Researcher: The target is a DUF317 domain-containing protein from Actinomycetes: MDRRELFTLLRGSGVAESELWIEGVHEPRTSPTEFLFLRKGENGWDTGVAERGVWHVITSSPDEDTACARLLRLAQP

The starting binder is a nanobody: EVQLLESGGGEVQPGGSLRLSCAASGFTIDSSRMSWYRQAPGKQREWVSTISLLGNTYYAESVKGRFTISRDNAKNTLYLQMSSLRAEDTAVYYCAKAKWPVGLGNFGESRYKYWGQGTLVTVKP

In silico complex, binder last:
């Protein structure tokens, strides 16, 4: 799974665009107060939650497929 | 199965204090956004307080400085400590679990999938 597939799946499951930040796919220029993110990290990809302008990494993954699976799991109801 | 059970409601004099509890099962309480709502007789259910996935706390203006939301991860329990209670705080109080771990800018009821049965708080004149 790549980041474009991830974005499509999350939107289809009911996660709002303002609640997502996915590097290279969906980077809203307005800074929402809270969102799930997937971004490039030092040693792969970082998955986490941003709140009050602070980005908190929950999991780092060595490849995009693993990172996307982590974000999808984090977004499960 | 996700279940939420509120307790700790009762009658109290103005200026008094109560602590509400919400025992959670079927999920780990620190893995979700949790909120308290209340519904006074004849009114719409209104948001009271939220604790985020990261433990940050948020309050409606009407309760700010008087109410404190907290959680105890070892007991899997959400709390609402209420102080300086007023007649307008009389309501059924509900514990709620969000559908998603984010979305603090939107505290609408539709963002919450699981609700408790409620506990009545009555502030006597």
């Amino acid at each position: 799974m790549d980041r474009r597939e991830l974005f499509t799946l999350l939107r289809g499951s009911g996660v709002a665009e303002s609640e997502l930040w996915i590097e290279g796919v969906h980077e809203p220029r307005t800074s929402p107060t809270e969102f799930l993110f997937l971004r490039k990290g030092e040693n792969g990809w970082d998955t986490g939650v941003a709140e009050r302008g602070v980005w908190h990494v929950i999991t780092s993954s060595p490849d995009e497929d693993t990172a996307c699976a982590r974000l999808l799991r984090l977004a499960q109801p | 199965e996700v279940q939420l059970l509120e307790s700790g409601g009762g009658e109290v004099q103005p200026g008094g204090s109560l602590r509400l509890s919400c025992a959670a099962s079927g999920f780990t309480i620190d893995s979700s956004r949790m909120s308290w709502y209340r519904q006074a007789p004849g009114k719409q259910r209104e948001w009271v307080s939220t604790i985020s996935l990261l433990g940050n706390t948020y309050y409606a203006e009407s309760v700010k400085g008087r109410f404190t939301i907290s959680r105890d991860n070892a007991k899997n329990t959400l709390y609402l400590q209420m102080s300086s209670l007023r007649a307008e705080d009389t309501a059924v109080y509900y514990c709620a679990k969000a559908k998603w771990p984010v979305g603090l800018g939107n505290f609408g009821e539709s963002r919450y999938k699981y609700w408790g049965q409620g506990t009545l708080v009555t502030v006597k004149p």

How does it sit?

Modeller: The structures are computed, and every effect on binding is an estimate that no experiment has tested. Numbering runs sequentially along each chain, not by an antibody scheme.

In the binder's CDR2, S52, N56 and Y58 hydrogen-bond to target E51, Y58 and the T57 backbone bond to target R52, and L54 rests against target H56. In CDR3, W100 lies across target S13, G14, V15 and A75, P101 meets target L36, and V102 nestles among target E19, E34, F35 and L36. The backbones of binder G103 and L104 bond to target E34, while binder R111 forms a salt bridge with target E19.

Researcher: What does L53Y+L104G do? Binder L53 only grazes target V49 and I58, and L104 leans on target E34 besides bonding to it.

Modeller: Predicted binding is much stronger, and this becomes the working design. Y53 settles against target V49 and I58, and G104 keeps the backbone bond. Binder W100 gains a hydrogen bond to the target A75 backbone, and P101 reaches target L74. The ring may cover the hydrophobic patch better, and glycine may ease the loop's turn, but this step cannot separate them.

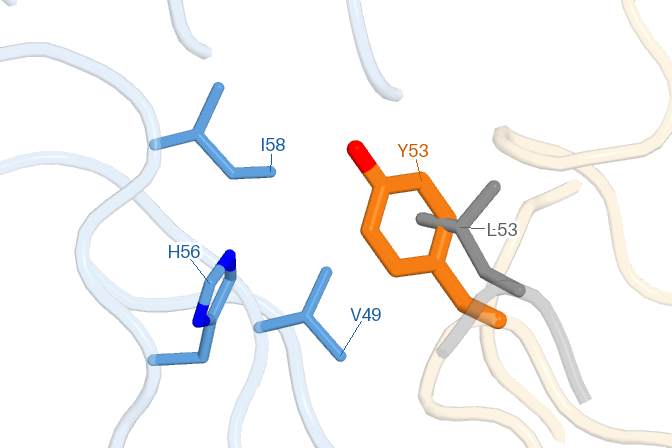
L53Y beside target V49, H56 and I58, with the old side chain gray, the new one orange and target residues blue. Only one of the repeated predictions is pictured each time, with dashes for its possible hydrogen bonds; only those that persist from model to model count as bonds in the text.

Researcher: And Y58Q+K99W? Y58 hydrogen-bonds to target E51 and R52, while K99 skims target A75, Q76 and P77.

Modeller: Predicted affinity falls sharply, and the binder cannot be placed reliably. Glutamine may not replace the ring's support for target R52, or tryptophan may crowd the target's tail.

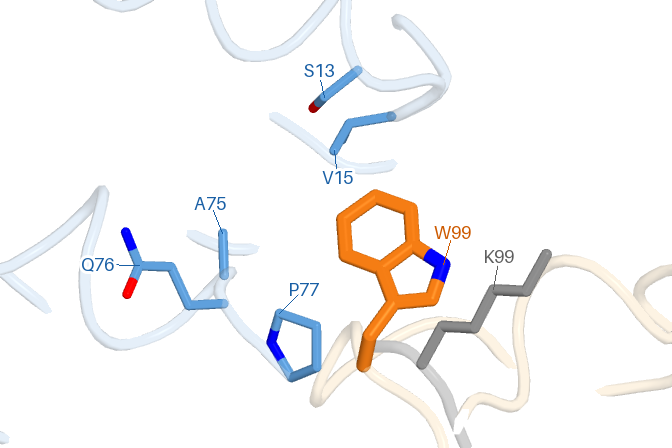
K99W near target A75, Q76 and P77.

Researcher: P101 contacts target L74, and R111 pairs with target E19. What about P101L+R111I?

Modeller: It comes out far behind in the prediction, with no dependable binding mode. Isoleucine cannot form a salt bridge, and losing proline may loosen CDR3.

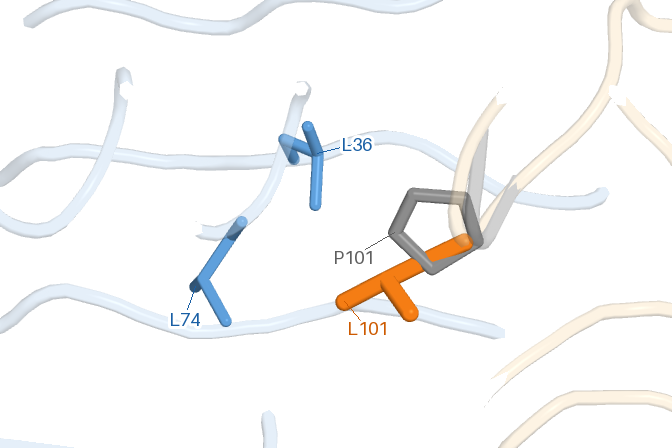
P101L with target L36 and L74.

Researcher: How does L54Q+V102Y fare? L54 lies against target V49 and H56, and V102 among target E19, E34, F35, L36 and V49.

Modeller: Predicted binding is greatly reduced, and the complex's arrangement is uncertain. Tyrosine may be too large for valine's niche, while glutamine gives up a hydrophobic surface.

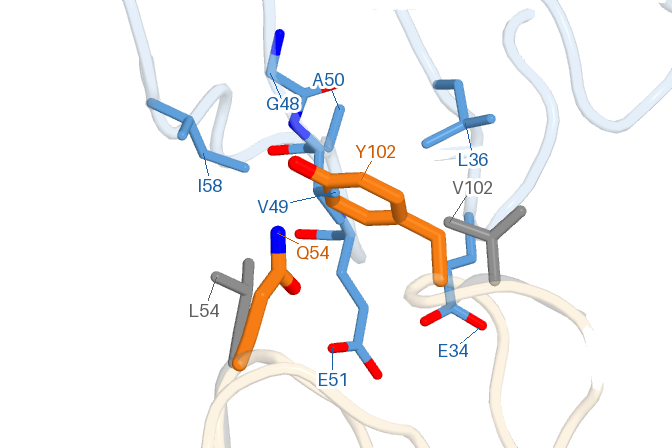
V102Y and L54Q laid onto the earlier design's pose, near target E34, L36, V49 and E51.

Researcher: G103 bonds through its backbone to target E34, and R111 has its bridge to target E19. What happens with G103E+R111K?

Modeller: The pair is predicted to be strongly deleterious, and no trustworthy pose emerges. Glutamate would bring negative charge close to target E34, and lysine, though still positive, may lack arginine's reach and bonding geometry.

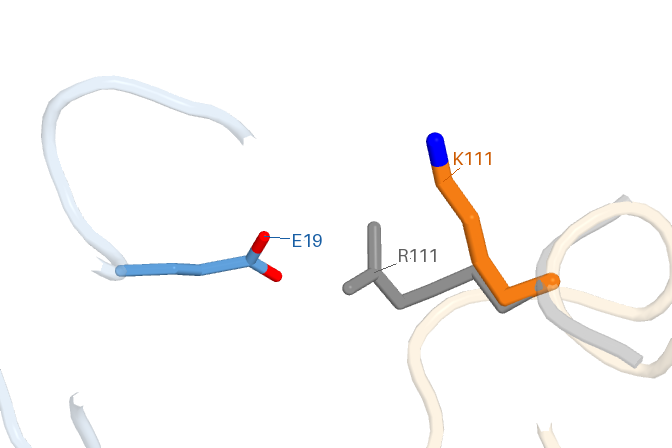
R111K laid onto the earlier design's pose, beside target E19.

Researcher: What about I29V+K113A? I29, in CDR1, has no consistent target contact, and K113 just brushes target P77.

Modeller: Predicted binding is improved, so both mutations are kept. V29 still makes no steady contact, and A113 only skims target P77. Binder W100 now hydrogen-bonds to target E19 instead of A75, and binder P101 moves from target L74 to L36 and V49. The smaller side chains may let CDR3 resettle, though neither can be credited alone.

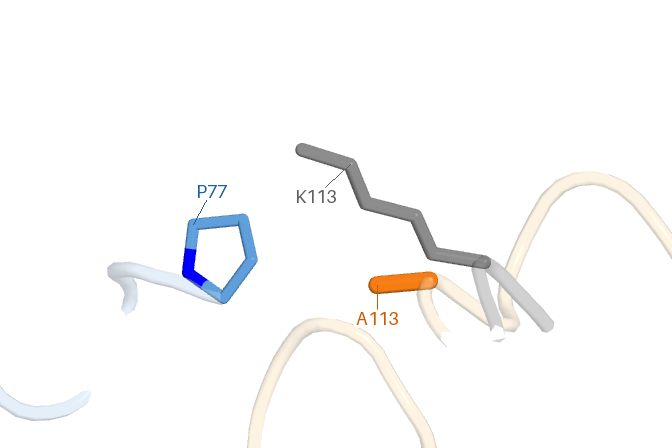
K113A beside target P77.

Researcher: And Y53V+V102H? Y53 covers target V49 and I58, and V102 fills the niche lined by target E19, E34, F35, L36 and V49.

Modeller: Predicted binding is far weaker. V53 retains target V49 but loses I58. H102 hydrogen-bonds to target E19 and no longer rests on E34, while binder W100 trades its bond to target E19 for the A75 backbone. Valine may be too short, and histidine may displace a useful interaction.

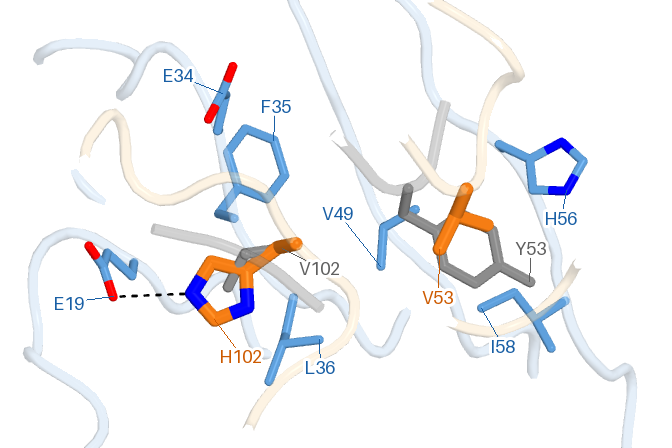
V102H and Y53V with target E19, E34, V49 and I58.

Researcher: W100 lies on target G14, V15 and A75 and bonds to target E19, next to V102 in its niche. What does W100Y+V102H give?

Modeller: A large fall in predicted affinity, with the binder's position unresolved. Tyrosine may not reproduce the indole's broad surface, and histidine may fit the niche poorly.

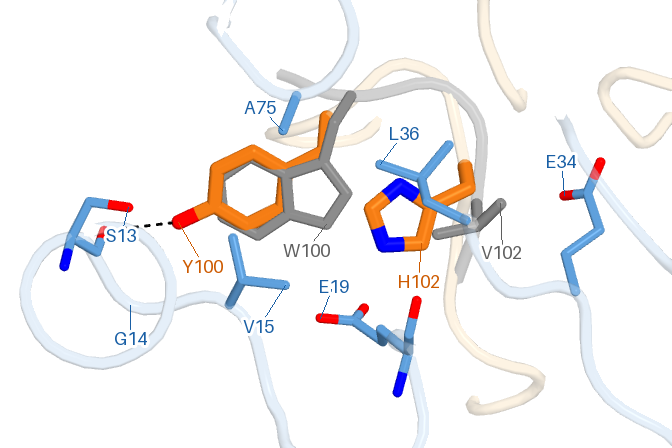
W100Y and V102H among target V15, E19, L36 and A75.

Researcher: What about S32A? This CDR1 serine has no lasting contact with the target.

Modeller: It is predicted to be beneficial and joins the working design. A32 makes no steady contact either, but its binder neighbor R33 gains a salt bridge with target E34. Alanine probably acts indirectly, favoring a loop shape that presents the arginine.

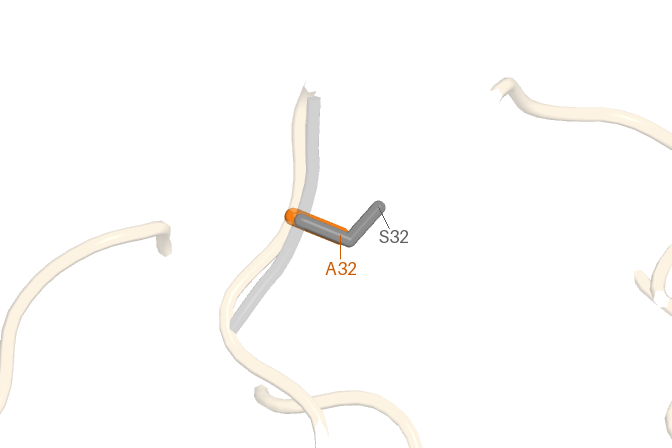
S32A, with no target residue close enough to be drawn.

Researcher: And W100Y+V102K? W100 still spans target G14, V15, E19 and A75, and V102 sits against target F35, L36 and their neighbors.

Modeller: Predicted binding is much weaker, and no clear pose is found. Lysine might seem suited to target E19 and E34, but burying its charge in a partly hydrophobic niche could be costly. Losing the indole may also contribute.

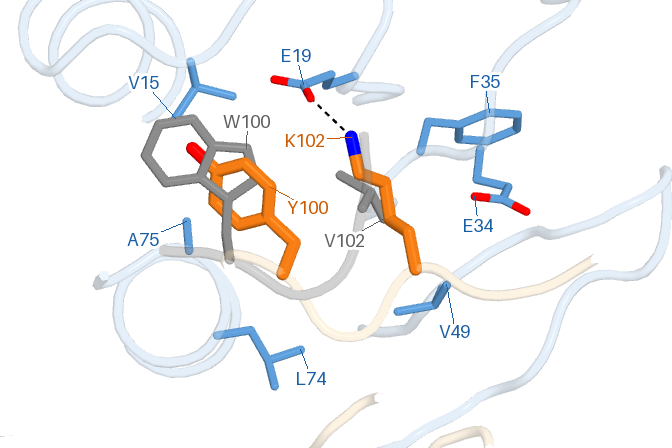
V102K and W100Y near target V15, E19, E34 and F35.

Researcher: S52 hydrogen-bonds to target E51, and V102 occupies that same niche. How does S52H+V102N do?

Modeller: It falls well behind in the prediction, without a reliable placement. Histidine may be too bulky for serine's spot, and asparagine brings a polar amide toward hydrophobic side chains.

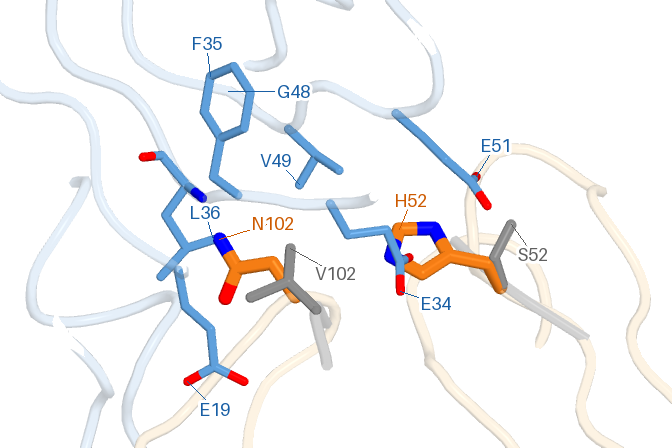
V102N and S52H laid onto the earlier design's pose, near target F35, L36, V49 and E51.

Researcher: G104 bonds to target E34 through its backbone. What if G104L restores the starting leucine?

Modeller: Predicted affinity drops steeply. L104 only grazes target E19, T33 and E34, and the backbone bond is gone, although binder L54 picks up target V49. This isolates glycine's value. Leucine made that bond in the starting design, so it may be the loop's present shape that calls for glycine.

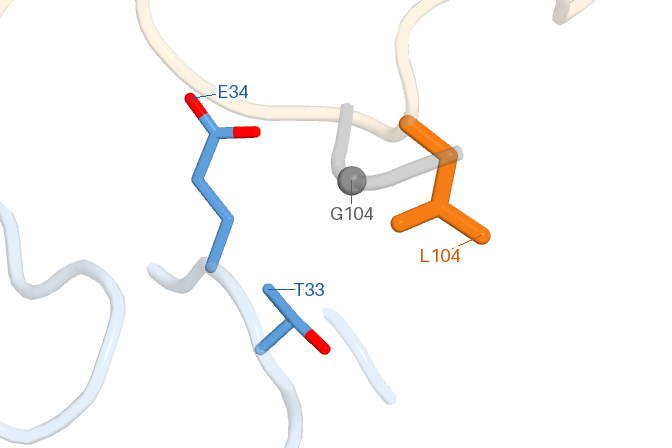
G104L beside target T33 and E34.

Researcher: What about V102Y+G104R, replacing the valine against target L36 and the glycine bonded to target E34?

Modeller: Predicted binding is severely reduced, and the pose is too uncertain to read. Both mutations add bulk where CDR3 approaches the target closely, which may outweigh any attraction between arginine and the nearby glutamates.

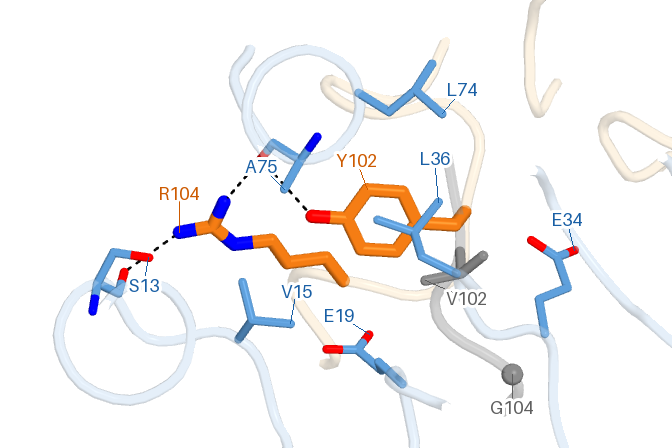
V102Y and G104R with target V15, E19, E34 and L36.

Researcher: K99 now rests on target P77, while W100 covers target G14, V15 and A75 and bonds to E19. And K99L+W100G?

Modeller: That is predicted to be highly deleterious, with no convincing complex. Glycine removes the whole indole, a plausible cause, though leucine's share is unknown.

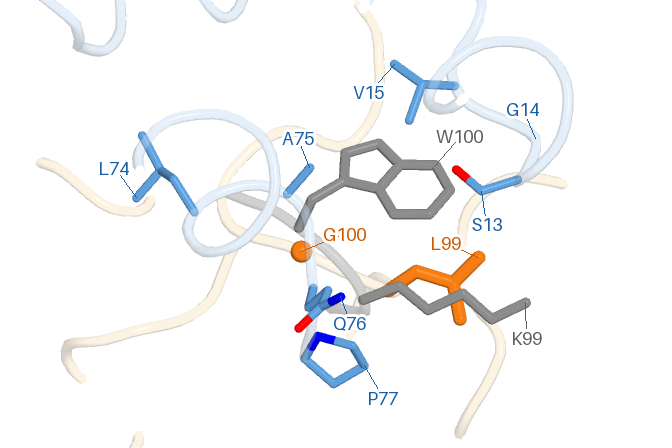
W100G and K99L near target G14, V15, A75 and P77.

Researcher: What comes of S52K+V102Y? S52 bonds to target E51, and V102 is in its niche by target F35 and L36.

Modeller: Much weaker predicted binding, and no settled orientation. Lysine complements target E51 in charge but may be too long here, and tyrosine may again overfill the niche.

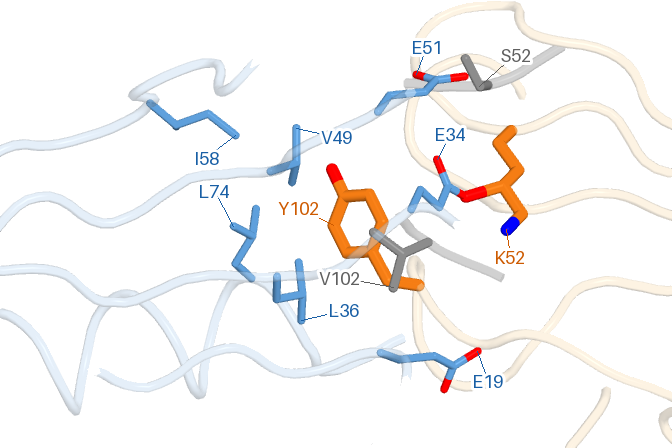
V102Y and S52K with target E34, L36, V49 and E51.

Researcher: Y53 lies over target V49 and I58. What does the reversion Y53L do?

Modeller: Predicted binding is reduced. L53 makes only glancing contact with target V49 and H56. Binder L54 shifts from target E51 to V49, and binder R33 loses its bridge to target E34. Tyrosine therefore contributes in its own right, probably by spanning the patch and steadying the pose.

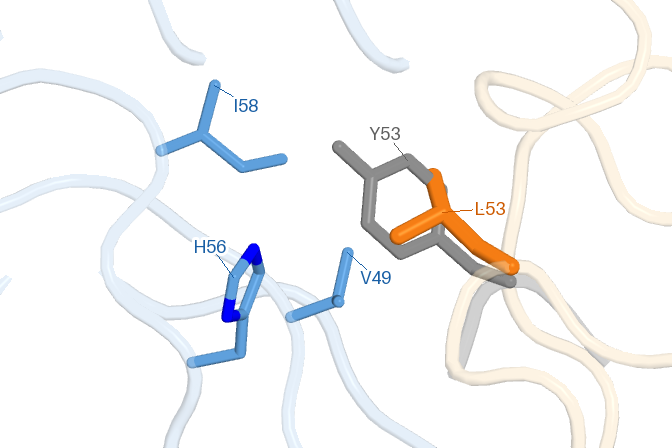
Y53L beside target V49, H56 and I58.

Researcher: And L54T+G104N? L54 leans on target E51 and H56, and G104 has its backbone bond to target E34.

Modeller: The variant comes out far behind in the prediction. T54 hydrogen-bonds to target E51 and still meets H56, and N104 bonds to target T33 and the backbones of T33 and E34. However, binder R33 loses its salt bridge and Y53 leaves target V49. The new bonds may not repay those losses and the cost of stripping water from polar groups.

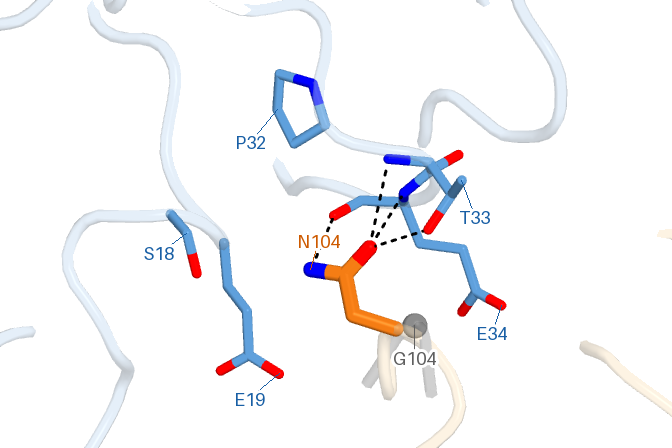
G104N near target E19, T33 and E34.

Researcher: What about Y53F+V102T? Y53 contacts target V49 and I58, and V102 contacts target E19, E34, F35, L36 and V49.

Modeller: Predicted affinity falls a long way. F53 keeps tyrosine's partners, but T102 loses target E19 and V49, and binder A113 loses contact with target P77. Threonine has valine's shape, so its polarity may be the trouble, though a role for the missing tyrosine hydroxyl cannot be excluded.

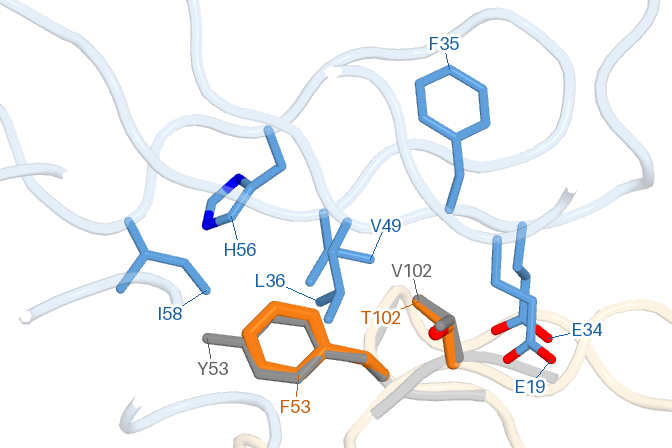
V102T and Y53F with target E19, L36, V49 and I58.

Researcher: Which design is best overall?

Modeller: The one carrying I29V+S32A+L53Y+L104G+K113A: EVQLLESGGGEVQPGGSLRLSCAASGFTVDSARMSWYRQAPGKQREWVSTISYLGNTYYAESVKGRFTISRDNAKNTLYLQMSSLRAEDTAVYYCAKAKWPVGGGNFGESRYAYWGQGTLVTVKP

Its predicted binding is far stronger than the starting design's, and its interface is modelled with confidence.

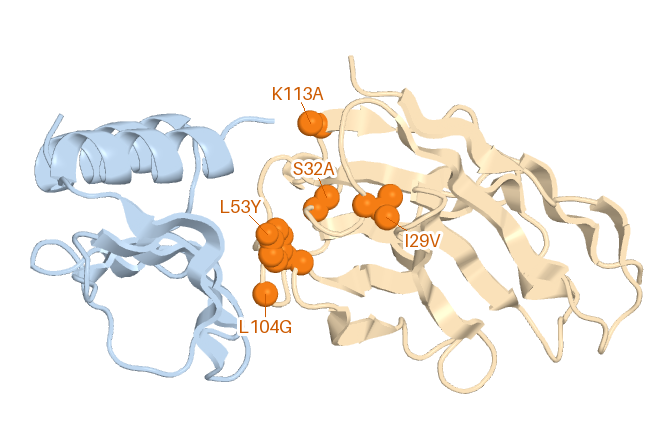
The whole final complex, with the target pale blue, the binder pale orange and side chains that differ from the start as orange spheres.

Researcher: What does this target want from a binder?

Modeller: The predictions favor hydrophobic contact surrounded by partners for the target's glutamates. In CDR2, that means tyrosine at 53 over target V49 and I58, leucine at 54 against target H56, and binder S52, N56 and Y58 bonding to target E51.

In CDR3 they favor a broad tryptophan at 100, proline at 101, compact nonpolar valine at 102, and glycines at 103 and 104 offering their backbones to target E34. Binder arginines 33 and 111 pair with target E34 and E19 respectively, and alanine at 32 appears to help indirectly.

The evidence is cleanest for binder positions 32, 53 and 104, since the other mutations come only in pairs. Within that limit, the predictions argue against bulky or polar residues at 102, side chains at 103 or 104, large residues at 52, and smaller ones at 53 or 100, even when a substitution promises another hydrogen bond or a matching charge.